# An antibody Fv against a Pseudomonas ThiS family protein

Target, a ThiS family protein from Pseudomonas: MPQIIIASQFADLTNGRKTWALPCANALQLMEGLRVDEPLLYSAIVEGDYRLKPFISLVIDDIPYADEEQWSEIPLNAHSTALIISAVAGG

Starting Fv: VH: EVQLVQSGAEVKKPGESLKISCKGSGYNFIINYIAWVRQMPGKGLEWMGMIYPFFNVARYSPSFQGQVTISADKSITTAYLQWSSLKASDTAMYYCARGNFGYDKAYLYWGQGTLVTVSS VL: DIVMTQTPLSSPVTLGQPASISCRSSQSLRRPKKGNLLSWLQQRPGQPPRLLIYKASDRFSGVPDRFSGSGAGTDFTLKISRVEAEDVGVYYCMQTYQNPKTFGGGTKVEIK

Predicted structure:
């Protein structure tokens, strides 16, 4: 399964979890899985219509995504990593 | 400037354990990862896997899953490649390389290589 | 896994003449807005690999302009317009499109 990794600043929103596995075949399914499984994290990183909030990056297999409208075209596989980070760490 | 300095050459026997290192300067703990690449004698390059040192998360190529352990000590900016029981077929040159996320230039910086020889 | 196939296996060339190396991937390496996630590496004898080209066609800083990359999707080419003695080595394509990352089998460029 794909491995989700979040920056430590988000860990309070996931009960202290920083890494876990989430079954998904593309980034849209990833976003939908986060919305269901981690609603506090989802609310902190996404604004309506699956759009990432400013300064949030979703890095899938080392490729950064921030301003993306077609998440279903971004595949994930069993060896994939999805990293959620913020460019603004303390601001 | 980024430098990756690997530990020295190793001569081992089958069944022995081994841990080799890749020490980097200038790790950006948020944006960088370290990959390990194998090159068997006279052969091409094989991506073994990688680690995000800041997050301490390693991922493996299917061919190497369960065969090696990739780890890191971010306090000394070092990544490791480890075998619990070496085989003669592990004889190879092992490179570490720095991958970048958030940048276009993947695998810009490479270590000098660590030659591992496993023979009885 | 994405399979990367390089041809030729060996490319002996006369000094000052061009060389052309082909790389074919088992699936498209193109990401919208990101380009074609294909790199070319050079490994000189006895040295670690070094980056020449990224995103299929972008030369890394300090790489001579006699090296050029082209192609899209599944078909990519590295060209050396006039081979010099220092260009001897093995060249690899590498996809950075997805994990696991994979390399082509390599092409040996040598002076004949």
């Amino acid at each position: 399964m794909p491995q989700i990794i979040i920056a430590s600043q988000f860990a309070d929103l996931t009960n202290g979890r920083k890494t876990w596995a989430l079954p998904c075949a593309n980034a849209l399914q990833l976003m939908e899985g986060l919305r269901v499984d981690e609603p506090l994290l989802y609310s902190a990183i996404v604004e309506g219509d699956y759009r990432l909030k400013p300064f949030i990056s979703l890095v899938i297999d080392d490729i950064p995504y921030a301003d993306e409208e077609q998440w279903s075209e971004i595949p994930l596989n069993a060896h994939s990593t999805a990293l959620i980070i913020s460019a603004v760490a303390g601001g | 400037e980024v430098q990756l300095v690997q530990s020295g050459a190793e001569v081992k026997k089958p069944g022995e354990s081994l841990k080799i290192s890749c020490k980097g300067s200038g790790y950006n703990f948020i944006i960088n990862y370290i990959a390990w690449v194998r090159q068997m004698p006279g052969k091409g390059l094989e991506w073994m896997g990688m680690i995000y040192p800041f997050f301490n998360v390693a991922r493996y190529s299917p061919s190497f899953q369960g065969q090696v352990t990739i780890s890191a000590d971010k306090s000394i900016t070092t990544a490791y490649l480890q075998w619990s029981s070496l085989k003669a077929s592990d004889t190879a040159m092992y490179y570490c390389a720095r991958g970048n996320f958030g940048y276009d230039k993947a695998y810009l910086y490479w270590g000098q290589g660590t030659l591992v020889t496993v023979s009885s | 896994d994405i399979v990367m196939t390089q041809t030729p296996l060996s490319s002996p060339v006369t000094l000052g003449q061009p060389a052309s190396i082909s790389c074919r991937s088992s699936q498209s390496l193109r990401r919208p807005k990101k380009g074609n996630l294909l790199s070319w590496l050079q490994q000189r004898p006895g040295q670690p690999p070094r980056l020449l080209i990224y995103k299929a066609s972008d030369r890394f800083s300090g790489v001579p302009d006699r090296f050029s990359g082209s192609g899209a999707g599944t078909d990519f080419t590295l060209k050396i317009s006039r081979v010099e003695a220092e260009d001897v080595g093995v060249y690899y394509c590498m996809q950075t499109y997805q994990n696991p990352k994979t390399f082509g089998g390599g092409t040996k460029v040598e002076i004949k």

The site spans target strands bearing the hydrophobic I5, I63, L83 and I85, an acidic loop at D61 and D62, and a loop carrying P75 and H79. Numbering runs sequentially along each chain rather than by an antibody scheme. All structures and binding outcomes here are computed predictions, not observations. Each mutant is built on and compared with the incumbent, the best design so far.

## The CDR-H3 and CDR-H2 loops

Problem 1. Heavy-chain D104 has no stable target contact. How does D104M rank?

Solution. It ranks better and becomes the incumbent. Methionine rests against target P64, while heavy-chain Y33 loses its hydrogen bond to target D62. A nonpolar side chain probably suits this spot better than an acid near the acidic loop.

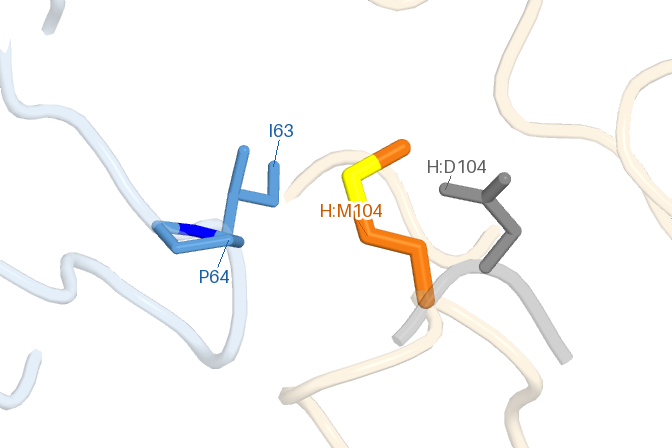
Heavy-chain D104M beside target I63 and P64, with the old side chain gray, the new orange and target residues blue. Dashes in these pictures mark polar contacts in a single prediction; the description keeps to bonds found in a majority of the models.

Problem 2. Neither heavy-chain F54 nor K105 steadily touches the target. What do F54Y and K105G do together?

Solution. The mutant ranks better, and both changes are kept. Y54 still makes no lasting contact, G105 grazes target D62, and heavy-chain F101 gains target P64. Glycine may let CDR-H3 settle closer, but neither change is tested alone.

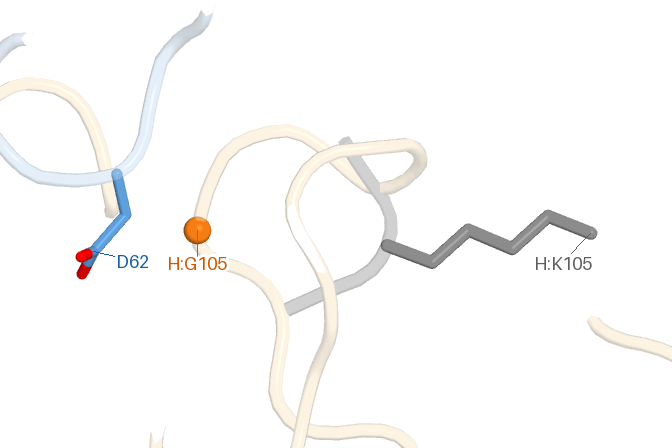
Heavy-chain K105G near target D62, with the old binder overlaid on the new pose.

Problem 3. Heavy-chain R59 hydrogen-bonds to the target backbone at M1, A78 and S80 and lies against Q3, H79 and T81; heavy-chain L108 has no regular partner. How does R59G with L108P fare?

Solution. The pair ranks better and is carried forward. G59 only brushes target Q3, but the backbone of heavy-chain A58 now hydrogen-bonds to it. With so much contact lost, the gain has no clear explanation, and either change could be responsible.

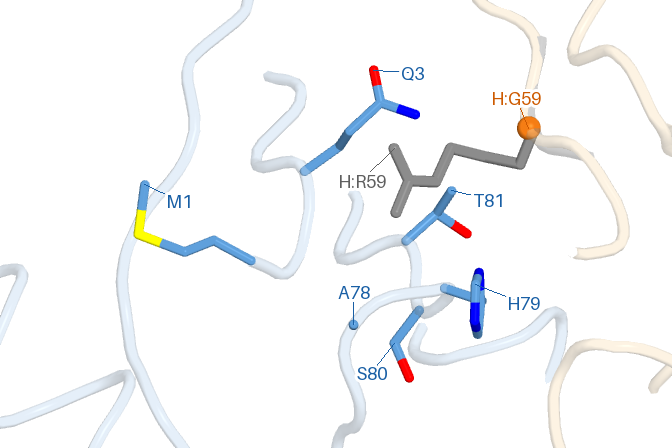
Heavy-chain R59G with target M1, Q3 and A78 to T81.

## The CDR1 loops and other heavy-chain positions

Problem 4. Heavy-chain Y33 touches target D62. Light-chain K34 lies along target I63 and Y65 and hydrogen-bonds to the P64 backbone. What follows from Y33F with K34I?

Solution. This mutant ranks worse and is dropped. F33 still meets D62, but I34 retains only Y65. Isoleucine cannot replace lysine's hydrogen bond, a plausible cause, though Y33F may contribute.

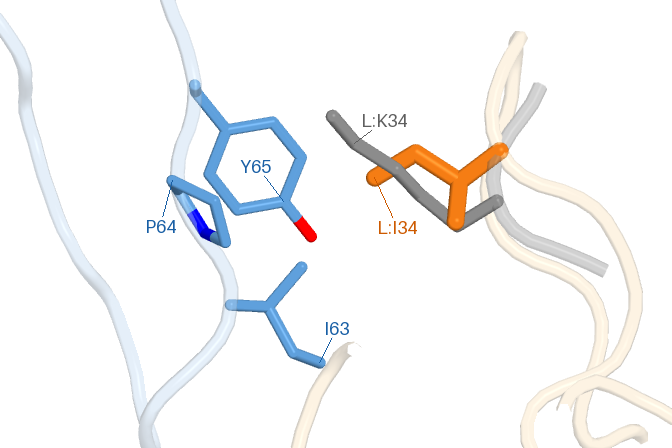
Light-chain K34I with target I63, P64 and Y65.

Problem 5. Heavy-chain F29 and P108 lack stable target contacts. Where does F29S with P108E rank?

Solution. It ranks about the same, so the incumbent stays. Neither new residue engages the target, which probably explains the tie.

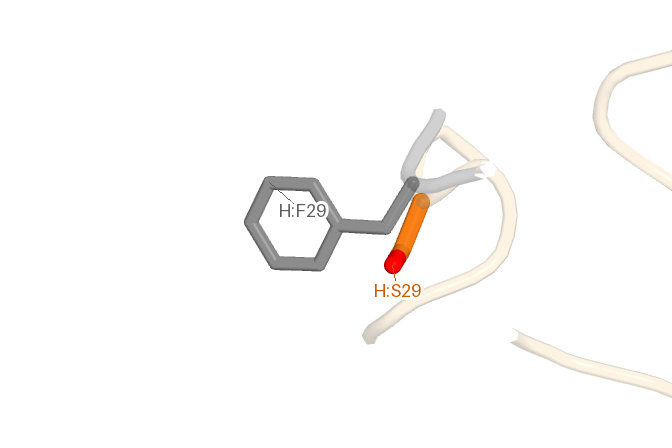
Heavy-chain F29S, with no target residue near enough to draw.

Problem 6. The backbone of heavy-chain A58 hydrogen-bonds to target Q3. What does A58S do?

Solution. The rank hardly moves, and alanine stays. Serine only skims Q3, suggesting that this bond counts for little.

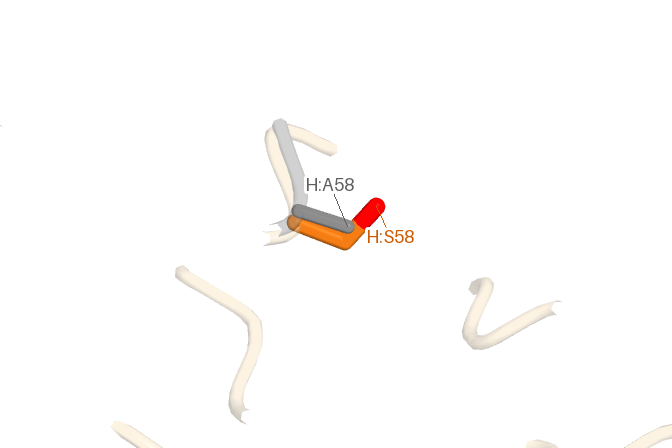
Heavy-chain A58S, with no target residue within drawing range.

## Around target D61 and D62

Problem 7. Heavy-chain Y52 sits against target I5 and T81 and hydrogen-bonds to D62 and T81. How does Y52N compare?

Solution. It ranks far worse. Asparagine loses these contacts and merely grazes target L83. It is probably too short to fill the ring's place or reach the hydroxyl's partners.

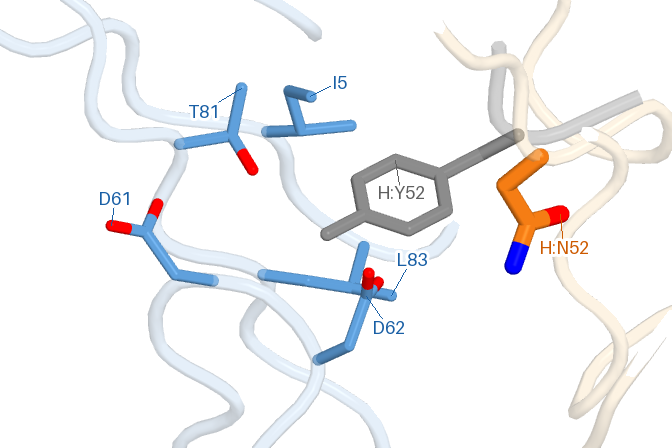
Heavy-chain Y52N among target I5, D61, D62, T81 and L83.

Problem 8. Heavy-chain M104 rests on target I63, and light-chain T96 brushes target D61 and I63. What about M104H with T96V?

Solution. The mutant ranks about level and is not kept. Histidine leans on target P64, and valine makes the same faint contacts as threonine. Position 104 apparently does not require methionine.

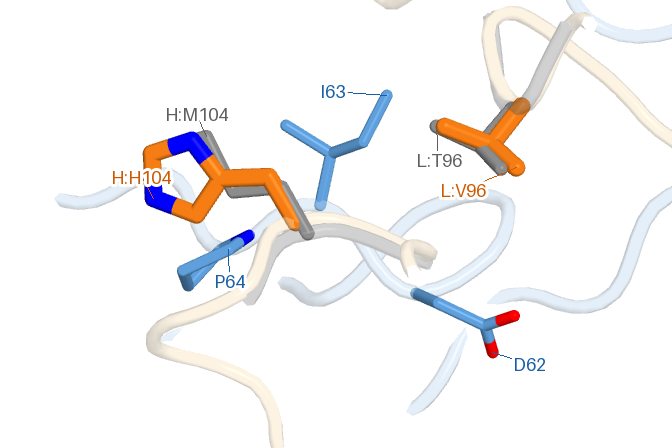
Heavy-chain M104H and light-chain T96V with target D62, I63 and P64.

Problem 9. Heavy-chain G105 grazes target D62. Light-chain N99 makes backbone hydrogen bonds to target D61 and N77, while its side chain bonds to D61 and lies against D61 and H79. How does G105E with N99E rank?

Solution. The pair ranks far worse. E99 keeps the backbone bonds but loses H79 and puts a negative charge beside D61; E105 lightly touches target D62 to P64. Repulsion from the acidic loop is likely, through either glutamate or both.

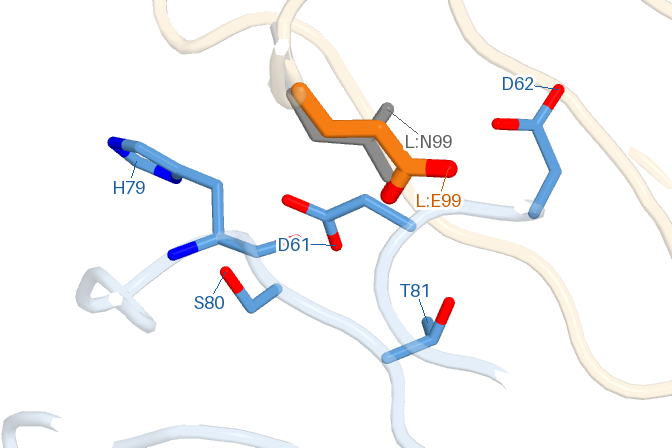
Light-chain N99E with target D61, D62 and H79 to T81.

Problem 10. Heavy-chain N32 and light-chain D58 have no lasting target contacts. What comes of N32L with D58N?

Solution. The rank is essentially unchanged, and the incumbent remains. Neither replacement finds a target partner, probably why they matter so little.

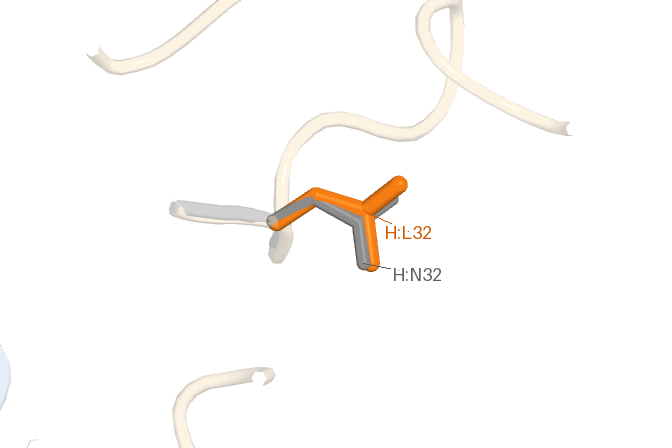
Heavy-chain N32L, with no target residue close enough to show.

Problem 11. Light-chain N99 engages target D61, N77 and H79. How does N99Y fare?

Solution. It ranks about the same, so asparagine stays. Tyrosine preserves the backbone bonds, spreads onto target D62, S80 and T81, and hydrogen-bonds to D62. Losing the side-chain bond to D61, and light-chain K101's bond to that residue's backbone, may offset these gains.

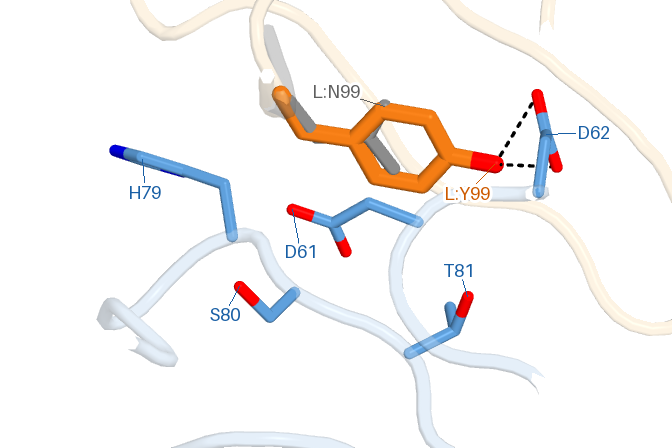
Light-chain N99Y with target D61, D62 and H79 to T81.

Problem 12. Heavy-chain Y52 contacts target I5, D62 and T81, and light-chain N99 contacts target D61, N77 and H79. What if Y52D accompanies N99Y?

Solution. This combination ranks far worse. Y99 holds its backbone bonds, but D52 only skims target L83. Since N99Y alone is neutral, Y52D is the likely cause: it removes the ring and brings an acid toward the acidic loop.

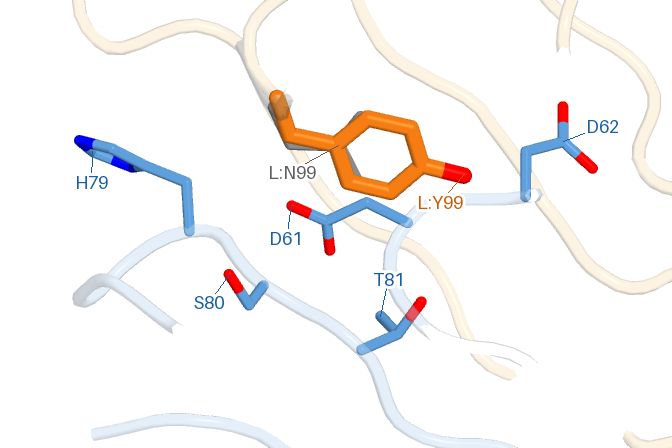
Light-chain N99Y in the double mutant, with target D61, D62 and H79 to T81.

## The target's strands and the H79 loop

Problem 13. Heavy-chain Y52 lays its ring on target I5 and T81 and bonds to D62 and T81. Where does Y52F rank?

Solution. Phenylalanine ranks worse. It keeps the ring contacts but loses both hydrogen bonds. The penalty is smaller than for Y52N, suggesting that ring and hydroxyl each contribute.

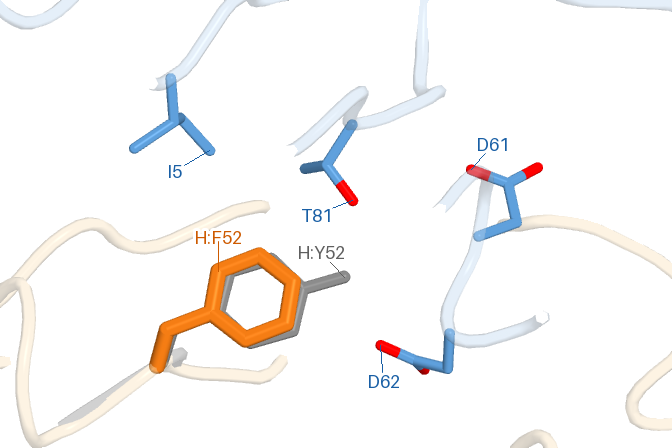
Heavy-chain Y52F with target I5, D61, D62 and T81.

Problem 14. Light-chain R31 lies against target I63 and P75, and light-chain P100 against target H79. What do R31I and P100A do?

Solution. Together they rank worse. I31 touches target Y65 instead, and H79 loses contact with both position 100 and heavy-chain P62. Reduced packing along this target loop may be the cost, though the changes cannot be separated.

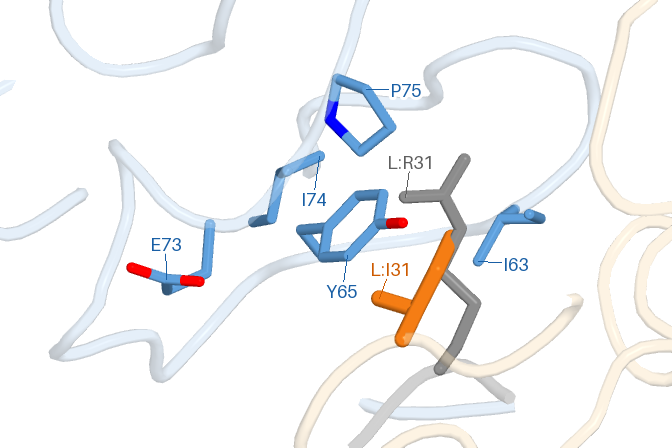
Light-chain R31I with target I63, Y65 and E73 to P75.

Problem 15. Heavy-chain Y33 touches target D62, and heavy-chain Y52 meets target I5, D62 and T81. How does Y33M with Y52N compare?

Solution. The mutant ranks far worse. M33 maintains the D62 contact, while N52 just brushes target L83. Y52N alone already causes a large drop, so the effect of Y33M is unclear.

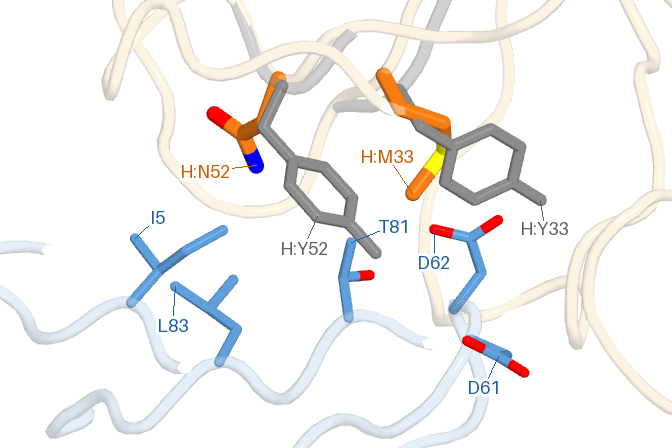
Heavy-chain Y52N and Y33M with target I5, D61, D62, T81 and L83.

Problem 16. Heavy-chain Y52 spans target I5, D62 and T81, and heavy-chain M104 touches target I63. What follows from Y52R with M104E?

Solution. They rank far worse. Arginine forms a salt bridge with D62 and bonds to T81 but lacks the ring's packing. E104 grazes target D62 to P64, and heavy-chain F101 loses target D62 and L83. Lost packing, the added acid or both probably outweigh the salt bridge.

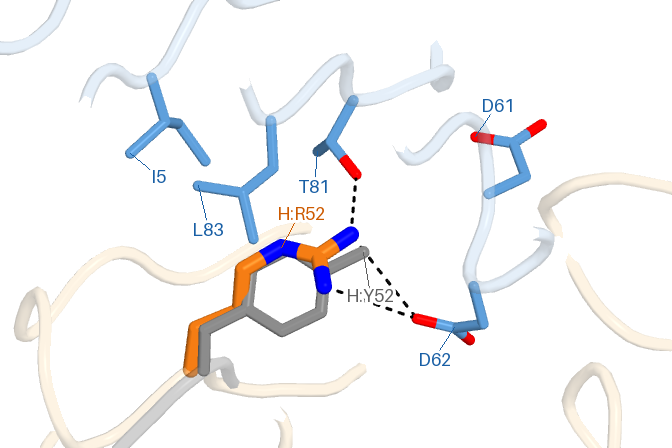
Heavy-chain Y52R with target I5, D61, D62, T81 and L83.

Problem 17. Heavy-chain F55 covers target I5, A7, L83 and I85, while heavy-chain Y52 meets target I5, D62 and T81. How does Y52R with F55S rank?

Solution. It ranks far worse. Arginine again pairs with D62 and bonds to T81, and also rests on L83, but serine scarcely reaches I5. Taking two aromatic rings off the hydrophobic strands is the likely reason, with each one's share unknown.

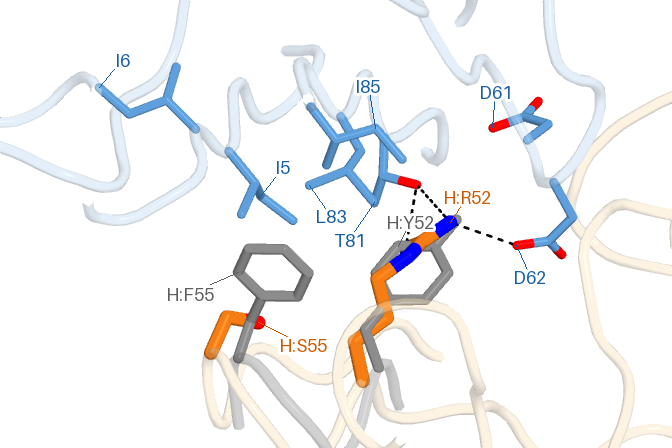
Heavy-chain Y52R and F55S with target I5, I6, D61, D62, T81, L83 and I85.

## The whole interface

The best design is mutant 3, carrying heavy-chain F54Y, R59G, D104M, K105G and L108P. It ranks far better than the start in predicted binding, and its interface is modelled with confidence.

Its sequence: VH: EVQLVQSGAEVKKPGESLKISCKGSGYNFIINYIAWVRQMPGKGLEWMGMIYPYFNVAGYSPSFQGQVTISADKSITTAYLQWSSLKASDTAMYYCARGNFGYMGAYPYWGQGTLVTVSS VL: DIVMTQTPLSSPVTLGQPASISCRSSQSLRRPKKGNLLSWLQQRPGQPPRLLIYKASDRFSGVPDRFSGSGAGTDFTLKISRVEAEDVGVYYCMQTYQNPKTFGGGTKVEIK

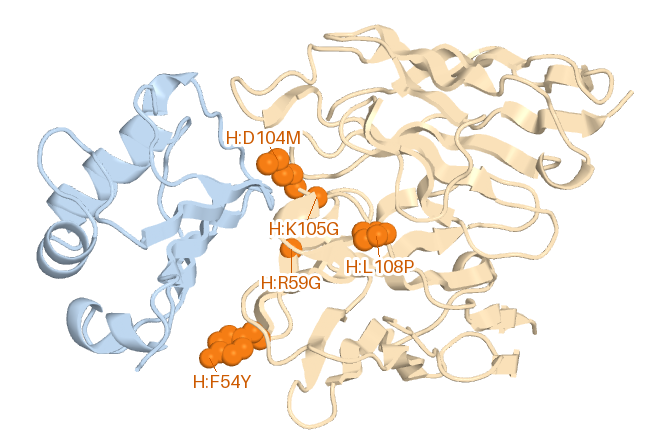
The final complex, with the target pale blue, the binder pale orange and side chains that differ from the start as orange spheres.

The predictions favor aromatic side chains over the target's hydrophobic strands. The clearest case is tyrosine at heavy-chain 52, whose ring packs while its hydroxyl bonds to target D62 and T81. Heavy-chain F55 and F101 extend this cover, although F55 is changed only in a pair and F101 never. Heavy-chain 104 favors methionine over aspartate and appears to accept histidine. Glycines at heavy-chain 59 and 105 are supported only as parts of paired changes.

On the light chain, paired changes argue for keeping the long, basic R31 and K34 near target I63, and P100 against target H79. Light-chain 99 accepts asparagine or tyrosine, and the untested light-chain K101 supplies a salt bridge to target D62. The predictions disfavor short polar replacements for the contacting rings, trading the tyrosine for a salt bridge, and acidic side chains near target D61 and D62.